An antibody Fv against the bacterial molybdopterin synthase sulfur carrier subunit

Target sequence: MKVKVKFFAILRERAGTGEITKEIRKGSTVAELWEALQRDYSKLAPVDMRLLYAVNQVYVKADYVLKERDEVVFVPPVSGGS

Starting design: VH: QVQLQESGPGLVKPSETLSLTCTVSGFSITGHRWHWVRQAPGKGLEWLGVILVGEPPEYNTPFTSRLTISVDTSKNQFSLKLSSVTAADTAVYYCARESIFALDHWGQGTLVTVSS VL: EIVLTQSPDFQSVTPKEKVTITCRASQSVSNGLHWYQQKPDQSPKLLIKHASTLESGIPSRFSGSGSGTDFTLTINSLEAEDAATYYCQQYFKLPPTFGQGTKLEIK

Structure prediction before any mutation:
């Protein structure tokens, strides 16, 4: 099944793009999608802070089961730059 | 159909605590981030903080010692408390909903005056 | 803290003209820049999100452009109801910050 992924903030810079379409196994969770994206985009692998997950503009838990054509956003921890 | 309404005292004495509540209707408070923003009379917008149900709130640095943002899911409300107020805290206070970094719905605002 | 500087602070404008407002960030905010309209005695209203995406229900005469540090809000054919104060806002890093505002008045 296919989902749309949008990247914002530091994740947009690390992914090198703002939006992709990702094919994933039916029954995949949003957390499993994140793990798959870290394998596709090595610069995402060092993210070691808590992420928030949003699906269709609503925050969800890591175990949310994705559906065909869901729009997924990973929200990084925003840290104050000094 | 999503509506936000600020409520609370319009007059607060110096050194006391400013307390406001935002009532959310037409939408569940879970699943979005909720912000407080203020605007001193004739001035620009100043961000105060944000809360997501189930997560610690985040506060703007000058307010970290005075500001508490909390949520009550049973009432579909979130609240602001700002302690030790001075005349500099006189402003219109807005609550707002965030959708992916953009504040897409705002309350009507409530003026809070800090005066003896 | 990321400082946003808008230009101009104030502009007297004629209906049907093209109006351009700029916002400059003190450091890169990627596309994490949003535009709001505030009419007198009203709350802010979201116009443009993520630098260039028009919010649902906003007239197509409004557009946004830019990335990094330099951003522009454009009103292609000004209408009288567009008289308002306009704010840019970054939410690339905490704390989110607003520009000082640009007031448009009808000539």
């Amino acid at each position: 099944m296919k989902v749309k992924v949008k990247f914002f903030a530091i994740l947009r810079e690390r992914a090198g793009t703002g939006e992709i379409t990702k094919e994933i196994r039916k029954g995949s969770t949003v957390a499993e999608l994140w793990e798959a994206l870290q394998r596709d985009y090595s610069k995402l692998a060092p993210v070691d802070m808590r992420l928030l997950y949003a699906v269709n503009q609503v925050y969800v838990k890591a175990d949310y089961v994705l559906k065909e054509r869901d729009e997924v956003v990973f929200v990084p921890p925003v840290s104050g730059g000094s | 159909q999503v509506q936000l309404q600020e409520s609370g005292p319009g007059l607060v004495k110096p050194s006391e605590t400013l307390s406001l509540t935002c009532t959310v209707s037409g939408f569940s408070i879970t699943g979005h981030r909720w912000h407080w923003v203020r605007q001193a009379p004739g001035k620009g917008l100043e961000w105060l903080g944000v809360i997501l149900v189930g997560e610690p709130p985040e506060y703007n640095t000058p307010f970290t010692s005075r500001l508490t943002i909390s949520v009550d899911t049973s009432k579909n409300q979130f609240s602001l408390k700002l302690s030790s107020v001075t005349a500099a805290d006189t402003a219109v206070y807005y609550c707002a909903r965030e959708s992916i970094f953009a504040l897409d719905h705002w309350g009507q605002g409530t003026l809070v005056t800090v005066s003896s | 803290e990321i400082v946003l500087t808008q230009s101009p602070d104030f502009q007297s404008v004629t209906p049907k003209e093209k109006v351009t407002i700029t916002c400059r960030a003190s450091q890169s905010v990627s596309n994490g820049l949003h535009w709001y309209q505030q009419k007198p005695d009203q709350s802010p209203k979201l116009l443009i999100k993520h630098a260039s995406t028009l919010e649902s229900g906003i007239p197509s005469r409004f557009s946004g452009s830019g990335s990094g540090t330099d951003f522009t809000l454009t009103i292609n054919s000004l209408e009288a109801e567009d008289a308002a104060t306009y704010y840019c806002q970054q939410y690339f890093k905490l704390p989110p910050t607003f520009g000082q505002g640009t007031k448009l008045e009808i000539k």

The site on the target comprised helix residues Ile10, Arg12 and Glu13, strand residues Leu52, Ala54, Val73 and Val75, and loop residues Phe8, Ala9, Arg50, Gln57, Val58, Tyr59, Val78, Ser79 and Gly80. Binder residues carry H: for the heavy chain or L: for the light chain, and target residues have no prefix. Numbering is sequential along each chain and follows no antibody scheme.

All structures and outcomes here came from computational prediction, and none was measured at the bench. Each round edited the working design, meaning the best so far, and was compared with it.

1. With H:p.His32Leu + H:p.Leu52Val + H:p.Ser99Asn in place, the target was predicted to be engaged worse than by the starting design. Originally, H:His32 hydrogen-bonded to the Gln57 backbone, H:Leu52 lay against target Leu52 and Tyr59, and H:Ser99 grazed Gln57. The variant, altered in all three heavy-chain CDRs, could not be placed reliably on the target, so no particular contact could be blamed. The edits were dropped.

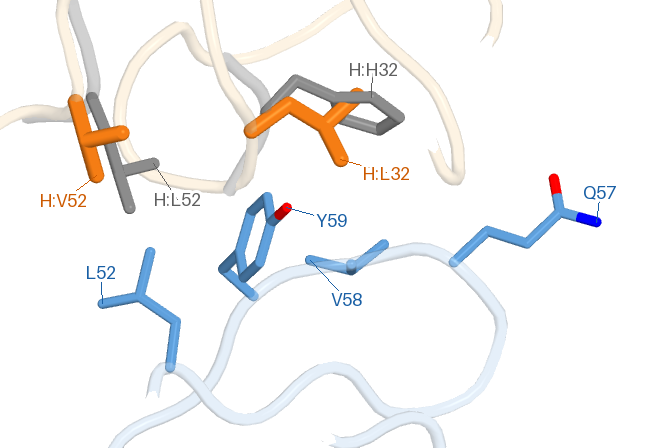
H:p.His32Leu + H:p.Leu52Val laid onto the earlier pose, with old side chains gray, new ones orange, and target Leu52, Gln57, Val58 and Tyr59 blue. Throughout, dashed lines are the polar contacts of just the one model drawn; the text follows the consensus of the predictions, so the two can differ.

2. When H:p.Pro56Gln was present, the binder's modelled hold on the target stayed about the same. The CDR-H2 proline had only brushed Arg50, and glutamine found no lasting contact, suggesting that this position contributed little. The starting design remained the working design.

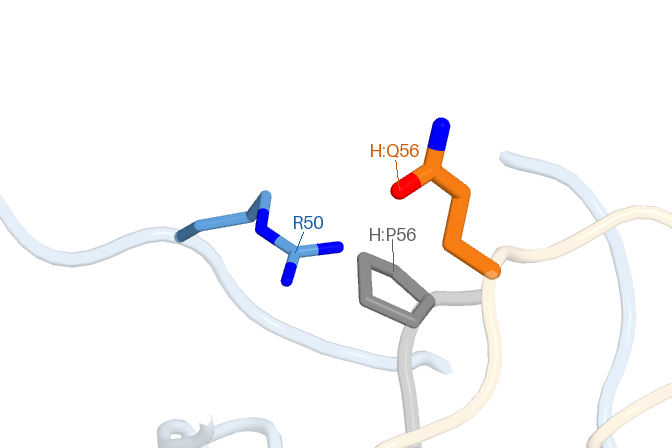
H:p.Pro56Gln beside target Arg50.

3. Carrying H:p.Ala102Pro + L:p.Asn31Glu + L:p.Leu94Ser, the binder formed a stronger predicted interaction than the working design did. In CDR-L1, L:Asn31 had rested against Arg12, whereas the negatively charged glutamate formed a salt bridge with it. The smaller L:Ser94 just grazed Val78, where leucine had packed, and H:102 made no steady contact as either residue. Elsewhere, H:Ile100 gained packing against Gln57 and Tyr59, and H:His32 lost its hydrogen bond. The charge pair was a plausible source of the gain, but was not tested alone. All three edits were carried forward.

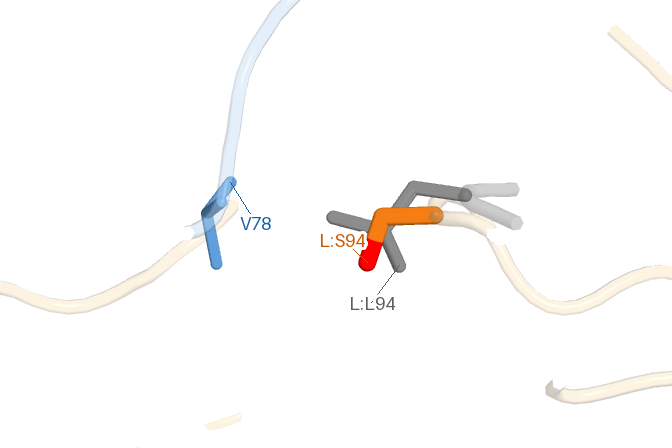
L:p.Leu94Ser beside target Val78.

4. For the H:p.Ile100Pro + L:p.Glu31Asp + L:p.Lys93Ser variant, the upshot was worse predicted binding. In CDR-H3, H:Ile100 had reached Phe8, Gln57, Tyr59 and Val73, but proline retained only Gln57 and Tyr59. L:Asp31 preserved the Arg12 salt bridge, and L:Ser93 gave up lysine's glancing contact with Gly81. Lost hydrophobic packing at H:100 seemed the likeliest cause, though this round alone could not separate the edits. None was kept.

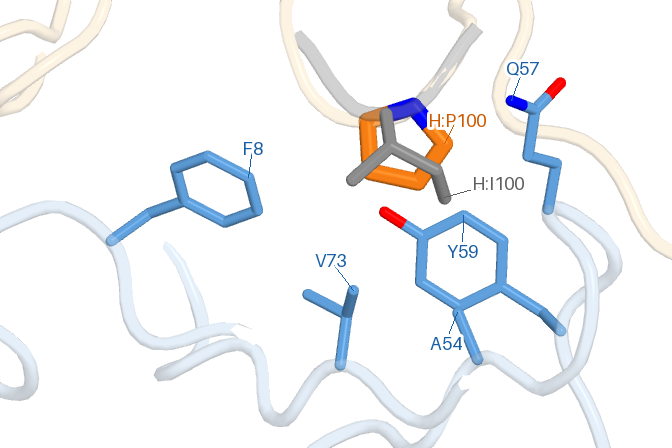
H:p.Ile100Pro among target Phe8, Ala54, Gln57, Tyr59 and Val73.

5. With H:p.Ile100Tyr in place, modelled engagement of the target was worse than with the working design. Tyrosine kept Phe8, Gln57 and Val73, added Ala54 and a hydrogen bond to the Gln57 backbone, and lost Tyr59. H:His32 regained its bond to Gln57, while H:Glu58 packed against Ser79 and bonded to its backbone. These gains did not explain the decline. Perhaps the Tyr59 contact mattered more, or a large ring fitted less comfortably than a branched aliphatic side chain. Isoleucine stayed.

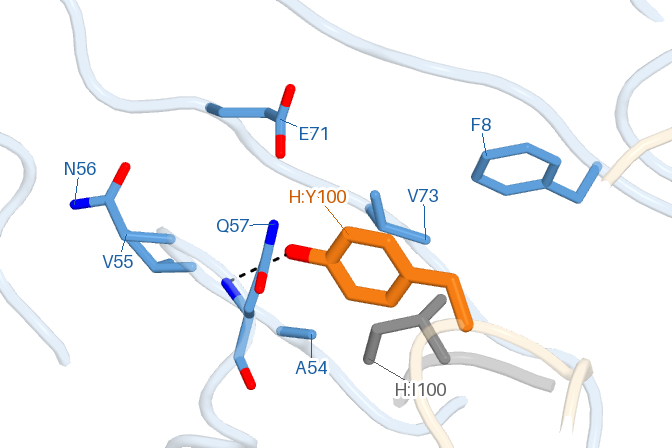
H:p.Ile100Tyr with nearby target residues including Phe8, Ala54, Gln57 and Val73.

6. Once H:p.Phe101Gly was present, the binder's hold was predicted to loosen. The CDR-H3 phenylalanine had lain against Phe8 and Val75, and glycine, lacking a side chain, made no stable contact. New packing of H:Arg33 on target Leu52, H:Trp47 on Val78 and H:Glu58 on Pro77 did not compensate. The ring probably served to bury this nonpolar patch, and it was retained.

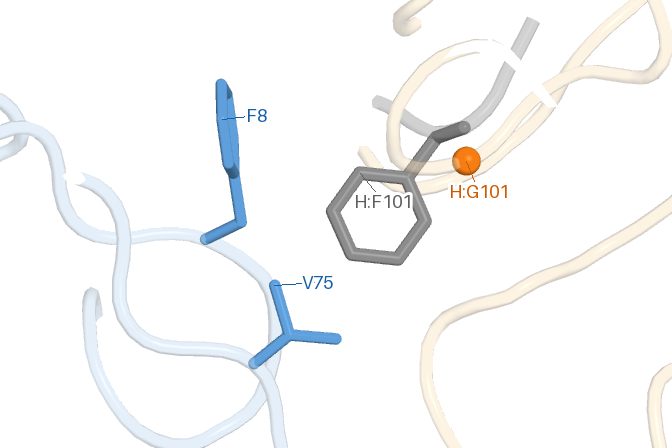
H:p.Phe101Gly opposite target Phe8 and Val75.

7. Carrying H:p.Gly31Thr, the binder formed a computed interaction that roughly matched the working design's. This CDR-H1 position kept its backbone-to-backbone hydrogen bond with Tyr59, which required no side chain. Threonine added packing against Val58, and H:His32 again bonded to the Gln57 backbone, but neither brought an evident benefit. Glycine stayed.

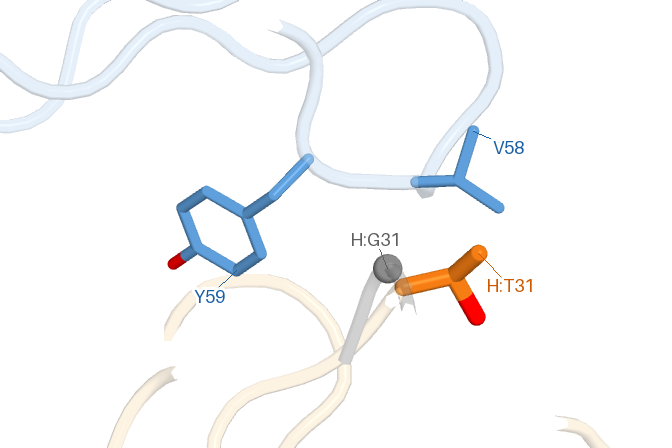
H:p.Gly31Thr beside target Val58 and Tyr59.

8. For the H:p.Thr30Ser + H:p.Glu55Tyr + H:p.Leu103Phe variant, predicted binding came out about the same. H:30 and H:103 had no persistent target contact before or after. In CDR-H2, H:Tyr55 lost glutamate's salt bridge with Arg50 but still leaned on target Leu52. That bridge therefore appeared dispensable, unless the other edits masked its loss. The working design was unchanged.

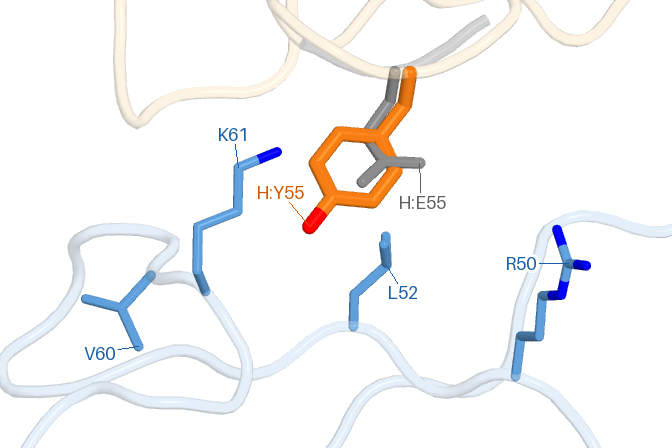
H:p.Glu55Tyr with target Arg50, Leu52, Val60 and Lys61.

9. With L:p.Glu31Asp alone in place, the target was predicted to be engaged about as well as by the working design. Aspartate kept the salt bridge and also packed against Arg12, while H:Glu58 gained a hydrogen bond to the Val78 backbone. Either length of acidic side chain apparently suited the flexible arginine. Glutamate was retained.

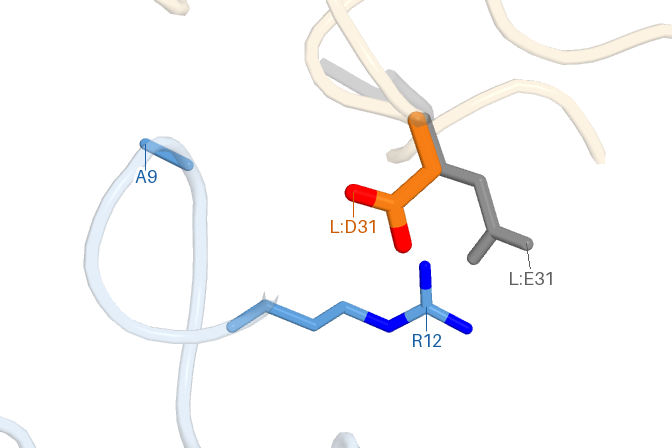
L:p.Glu31Asp beside target Ala9 and Arg12.

10. When H:p.Ser99Leu + L:p.Pro96Thr were present, the binder's modelled hold tightened. In CDR-H3, H:Leu99 packed against Gln57, which serine had scarcely reached. L:96 in CDR-L3 had no steady target contact as proline or threonine. The larger leucine may have covered more of the glutamine, although an indirect effect of removing the proline could not be excluded. Both edits entered the working design.

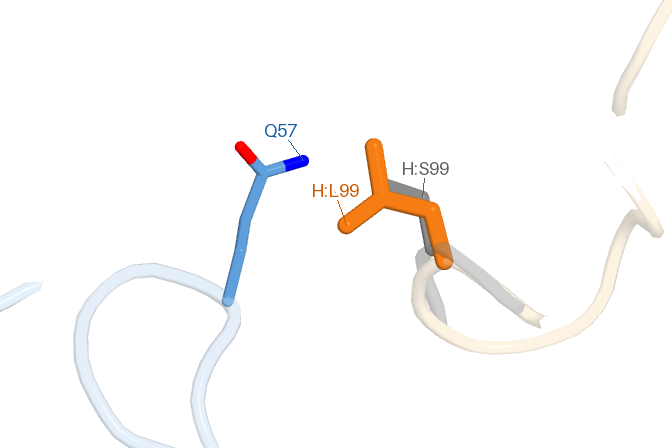
H:p.Ser99Leu beside target Gln57.

11. Carrying L:p.Lys93Ser, the binder formed a predicted interaction on a par with the working design's. Neither residue at this CDR-L3 position held a contact with the target, and the edit was not adopted. Together with round 9, this pointed to the H:100 proline as the probable liability in round 4, since both its companions were tolerated separately.

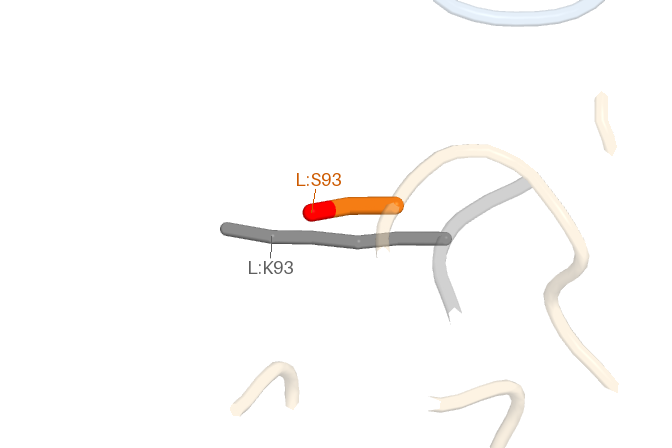
L:p.Lys93Ser, with no target residue near enough to draw.

12. For the L:p.Gly32Ala variant, the result was better predicted binding. Neither glycine nor alanine at this CDR-L1 position made a lasting target contact, although H:Ile100 gained packing against Ala54. Direct contacts thus did not explain the gain. The added methyl group may have stiffened the loop or supported neighbouring binder residues. The edit was carried forward.

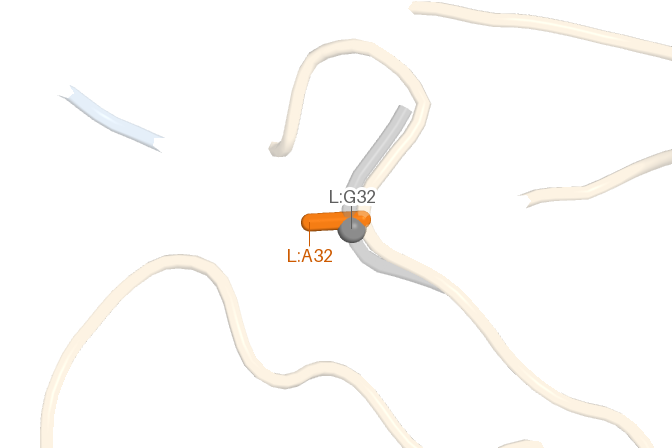
L:p.Gly32Ala, with no target residue close enough to show.

13. With L:p.Tyr91Ile in place, computed engagement was worse than with the working design. The CDR-L3 tyrosine had packed against Phe8, whereas isoleucine lost that contact and merely skimmed Ala9. The shorter, branched side chain probably could not reproduce the fit between the two aromatic residues. Tyrosine stayed.

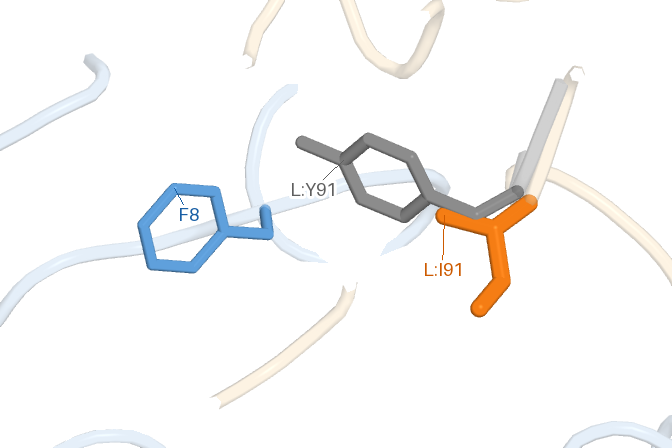
L:p.Tyr91Ile beside target Phe8.

14. Once H:p.Gly31Lys + H:p.Arg33Ser + H:p.Glu55Asp were present, the binder's predicted hold loosened sharply. In CDR-H1, H:Arg33 had both hydrogen-bonded to Tyr59 and packed against it, but serine hardly reached it. H:Lys31 kept the backbone bond to Tyr59 and added Val58 packing. H:Asp55 kept the Arg50 salt bridge but lost target Leu52. A restored bond from H:His32 to Gln57 and new packing of H:Val50 on Val78 did not make up the difference. Losing the arginine was a likely contributor, though its effect was not isolated. All three edits were discarded.

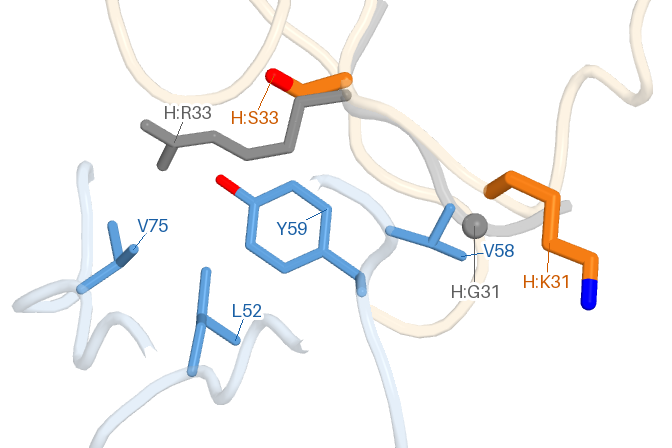
H:p.Arg33Ser + H:p.Gly31Lys with target Leu52, Val58, Tyr59 and Val75.

15. Carrying L:p.Glu31Ser + L:p.Tyr91Trp, the binder formed a weaker modelled interaction than the working design did. Uncharged L:Ser31 lost the salt bridge and only brushed Arg12, and the bulkier L:Trp91 packed against Val78 instead of Phe8. H:Glu58 gained contact with Ser79, while H:Ile100 lost Ala54. Either the missing charge pair or the missing Phe8 contact could have been responsible, and neither edit was kept.

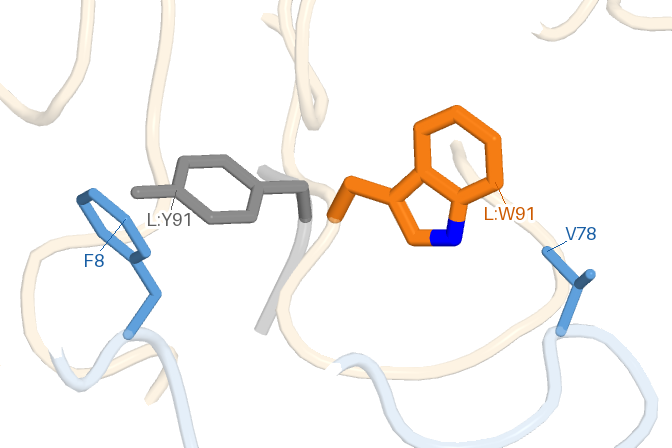
L:p.Tyr91Trp with target Phe8 and Val78.

16. For the H:p.Gly31Ile + H:p.Leu52Ser + L:p.Ser94Ile variant, predicted binding came out far worse. H:Ile31 lost the backbone bond and only grazed Tyr59, and H:Ser52 gave up leucine's packing against target Leu52 and Tyr59. L:Ile94 rested on Val78, as serine by then also did. The binder shifted on the target: H:Arg33 left Tyr59 for Val78 and the Pro76 backbone, H:His32 settled against Tyr59, and H:Glu55 lost target Leu52. Disruption around Tyr59 probably drove the loss, but no single edit could be blamed. The edits were dropped.

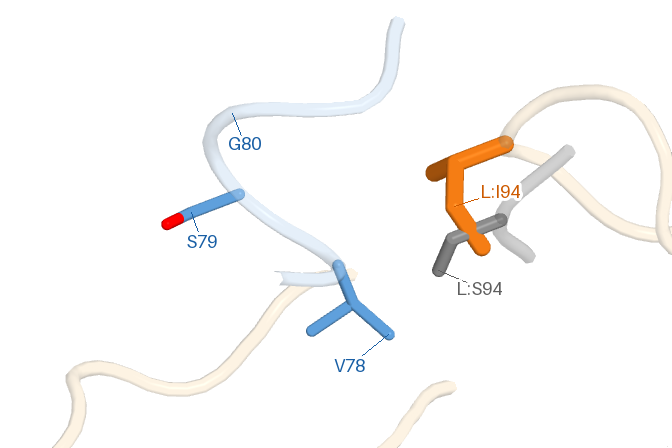
L:p.Ser94Ile with target Val78, Ser79 and Gly80.

The best design overall was the one reached in round 12, carrying H:p.Ser99Leu + H:p.Ala102Pro + L:p.Asn31Glu + L:p.Gly32Ala + L:p.Leu94Ser + L:p.Pro96Thr. It was predicted to bind far better than the starting design, and its interface was modelled with confidence.

Final design: VH: QVQLQESGPGLVKPSETLSLTCTVSGFSITGHRWHWVRQAPGKGLEWLGVILVGEPPEYNTPFTSRLTISVDTSKNQFSLKLSSVTAADTAVYYCARELIFPLDHWGQGTLVTVSS VL: EIVLTQSPDFQSVTPKEKVTITCRASQSVSEALHWYQQKPDQSPKLLIKHASTLESGIPSRFSGSGSGTDFTLTINSLEAEDAATYYCQQYFKSPTTFGQGTKLEIK

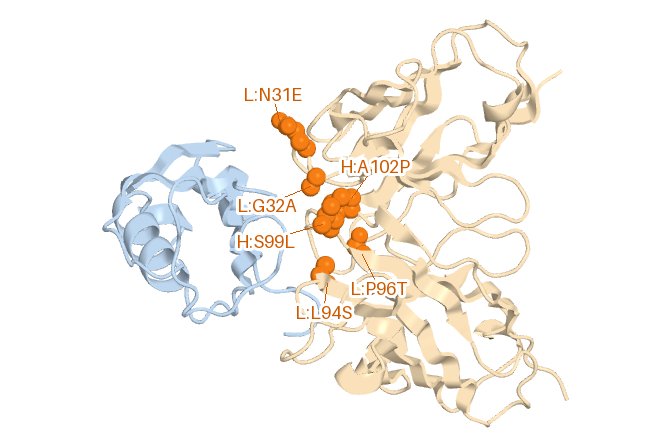
The whole final complex, with the target pale blue, the binder pale orange and side chains that differ from the start as orange spheres.

The predictions favored well-fitted nonpolar cover for target Phe8 and the nearby strands. That meant isoleucine at H:100 against Ala54, Gln57, Tyr59 and Val73, phenylalanine at H:101 against Phe8 and Val75, and tyrosine at L:91 against Phe8. Single edits supported each choice, and argued against tyrosine at H:100, glycine at H:101 and isoleucine at L:91. L:His50 on Phe8 and L:Phe92 on Ala9, Ile10 and Glu13 extended this surface but were never varied.

Around Tyr59, the favored designs kept the H:31 backbone bond, a long hydrogen-bonding arginine at H:33 and a hydrophobic leucine at H:52. Both of the largest predicted losses came from combinations that put serine at one of the latter two positions. At Arg12, either acidic residue at L:31 served, whereas the salt bridge from H:55 to Arg50 seemed optional.

The predictions also favored alanine at L:32, despite its lack of direct contact, and leucine at H:99, though only as part of a pair. Added contacts alone did not ensure a gain, and the changes to avoid were those that gave up the established packing on Phe8 or Tyr59.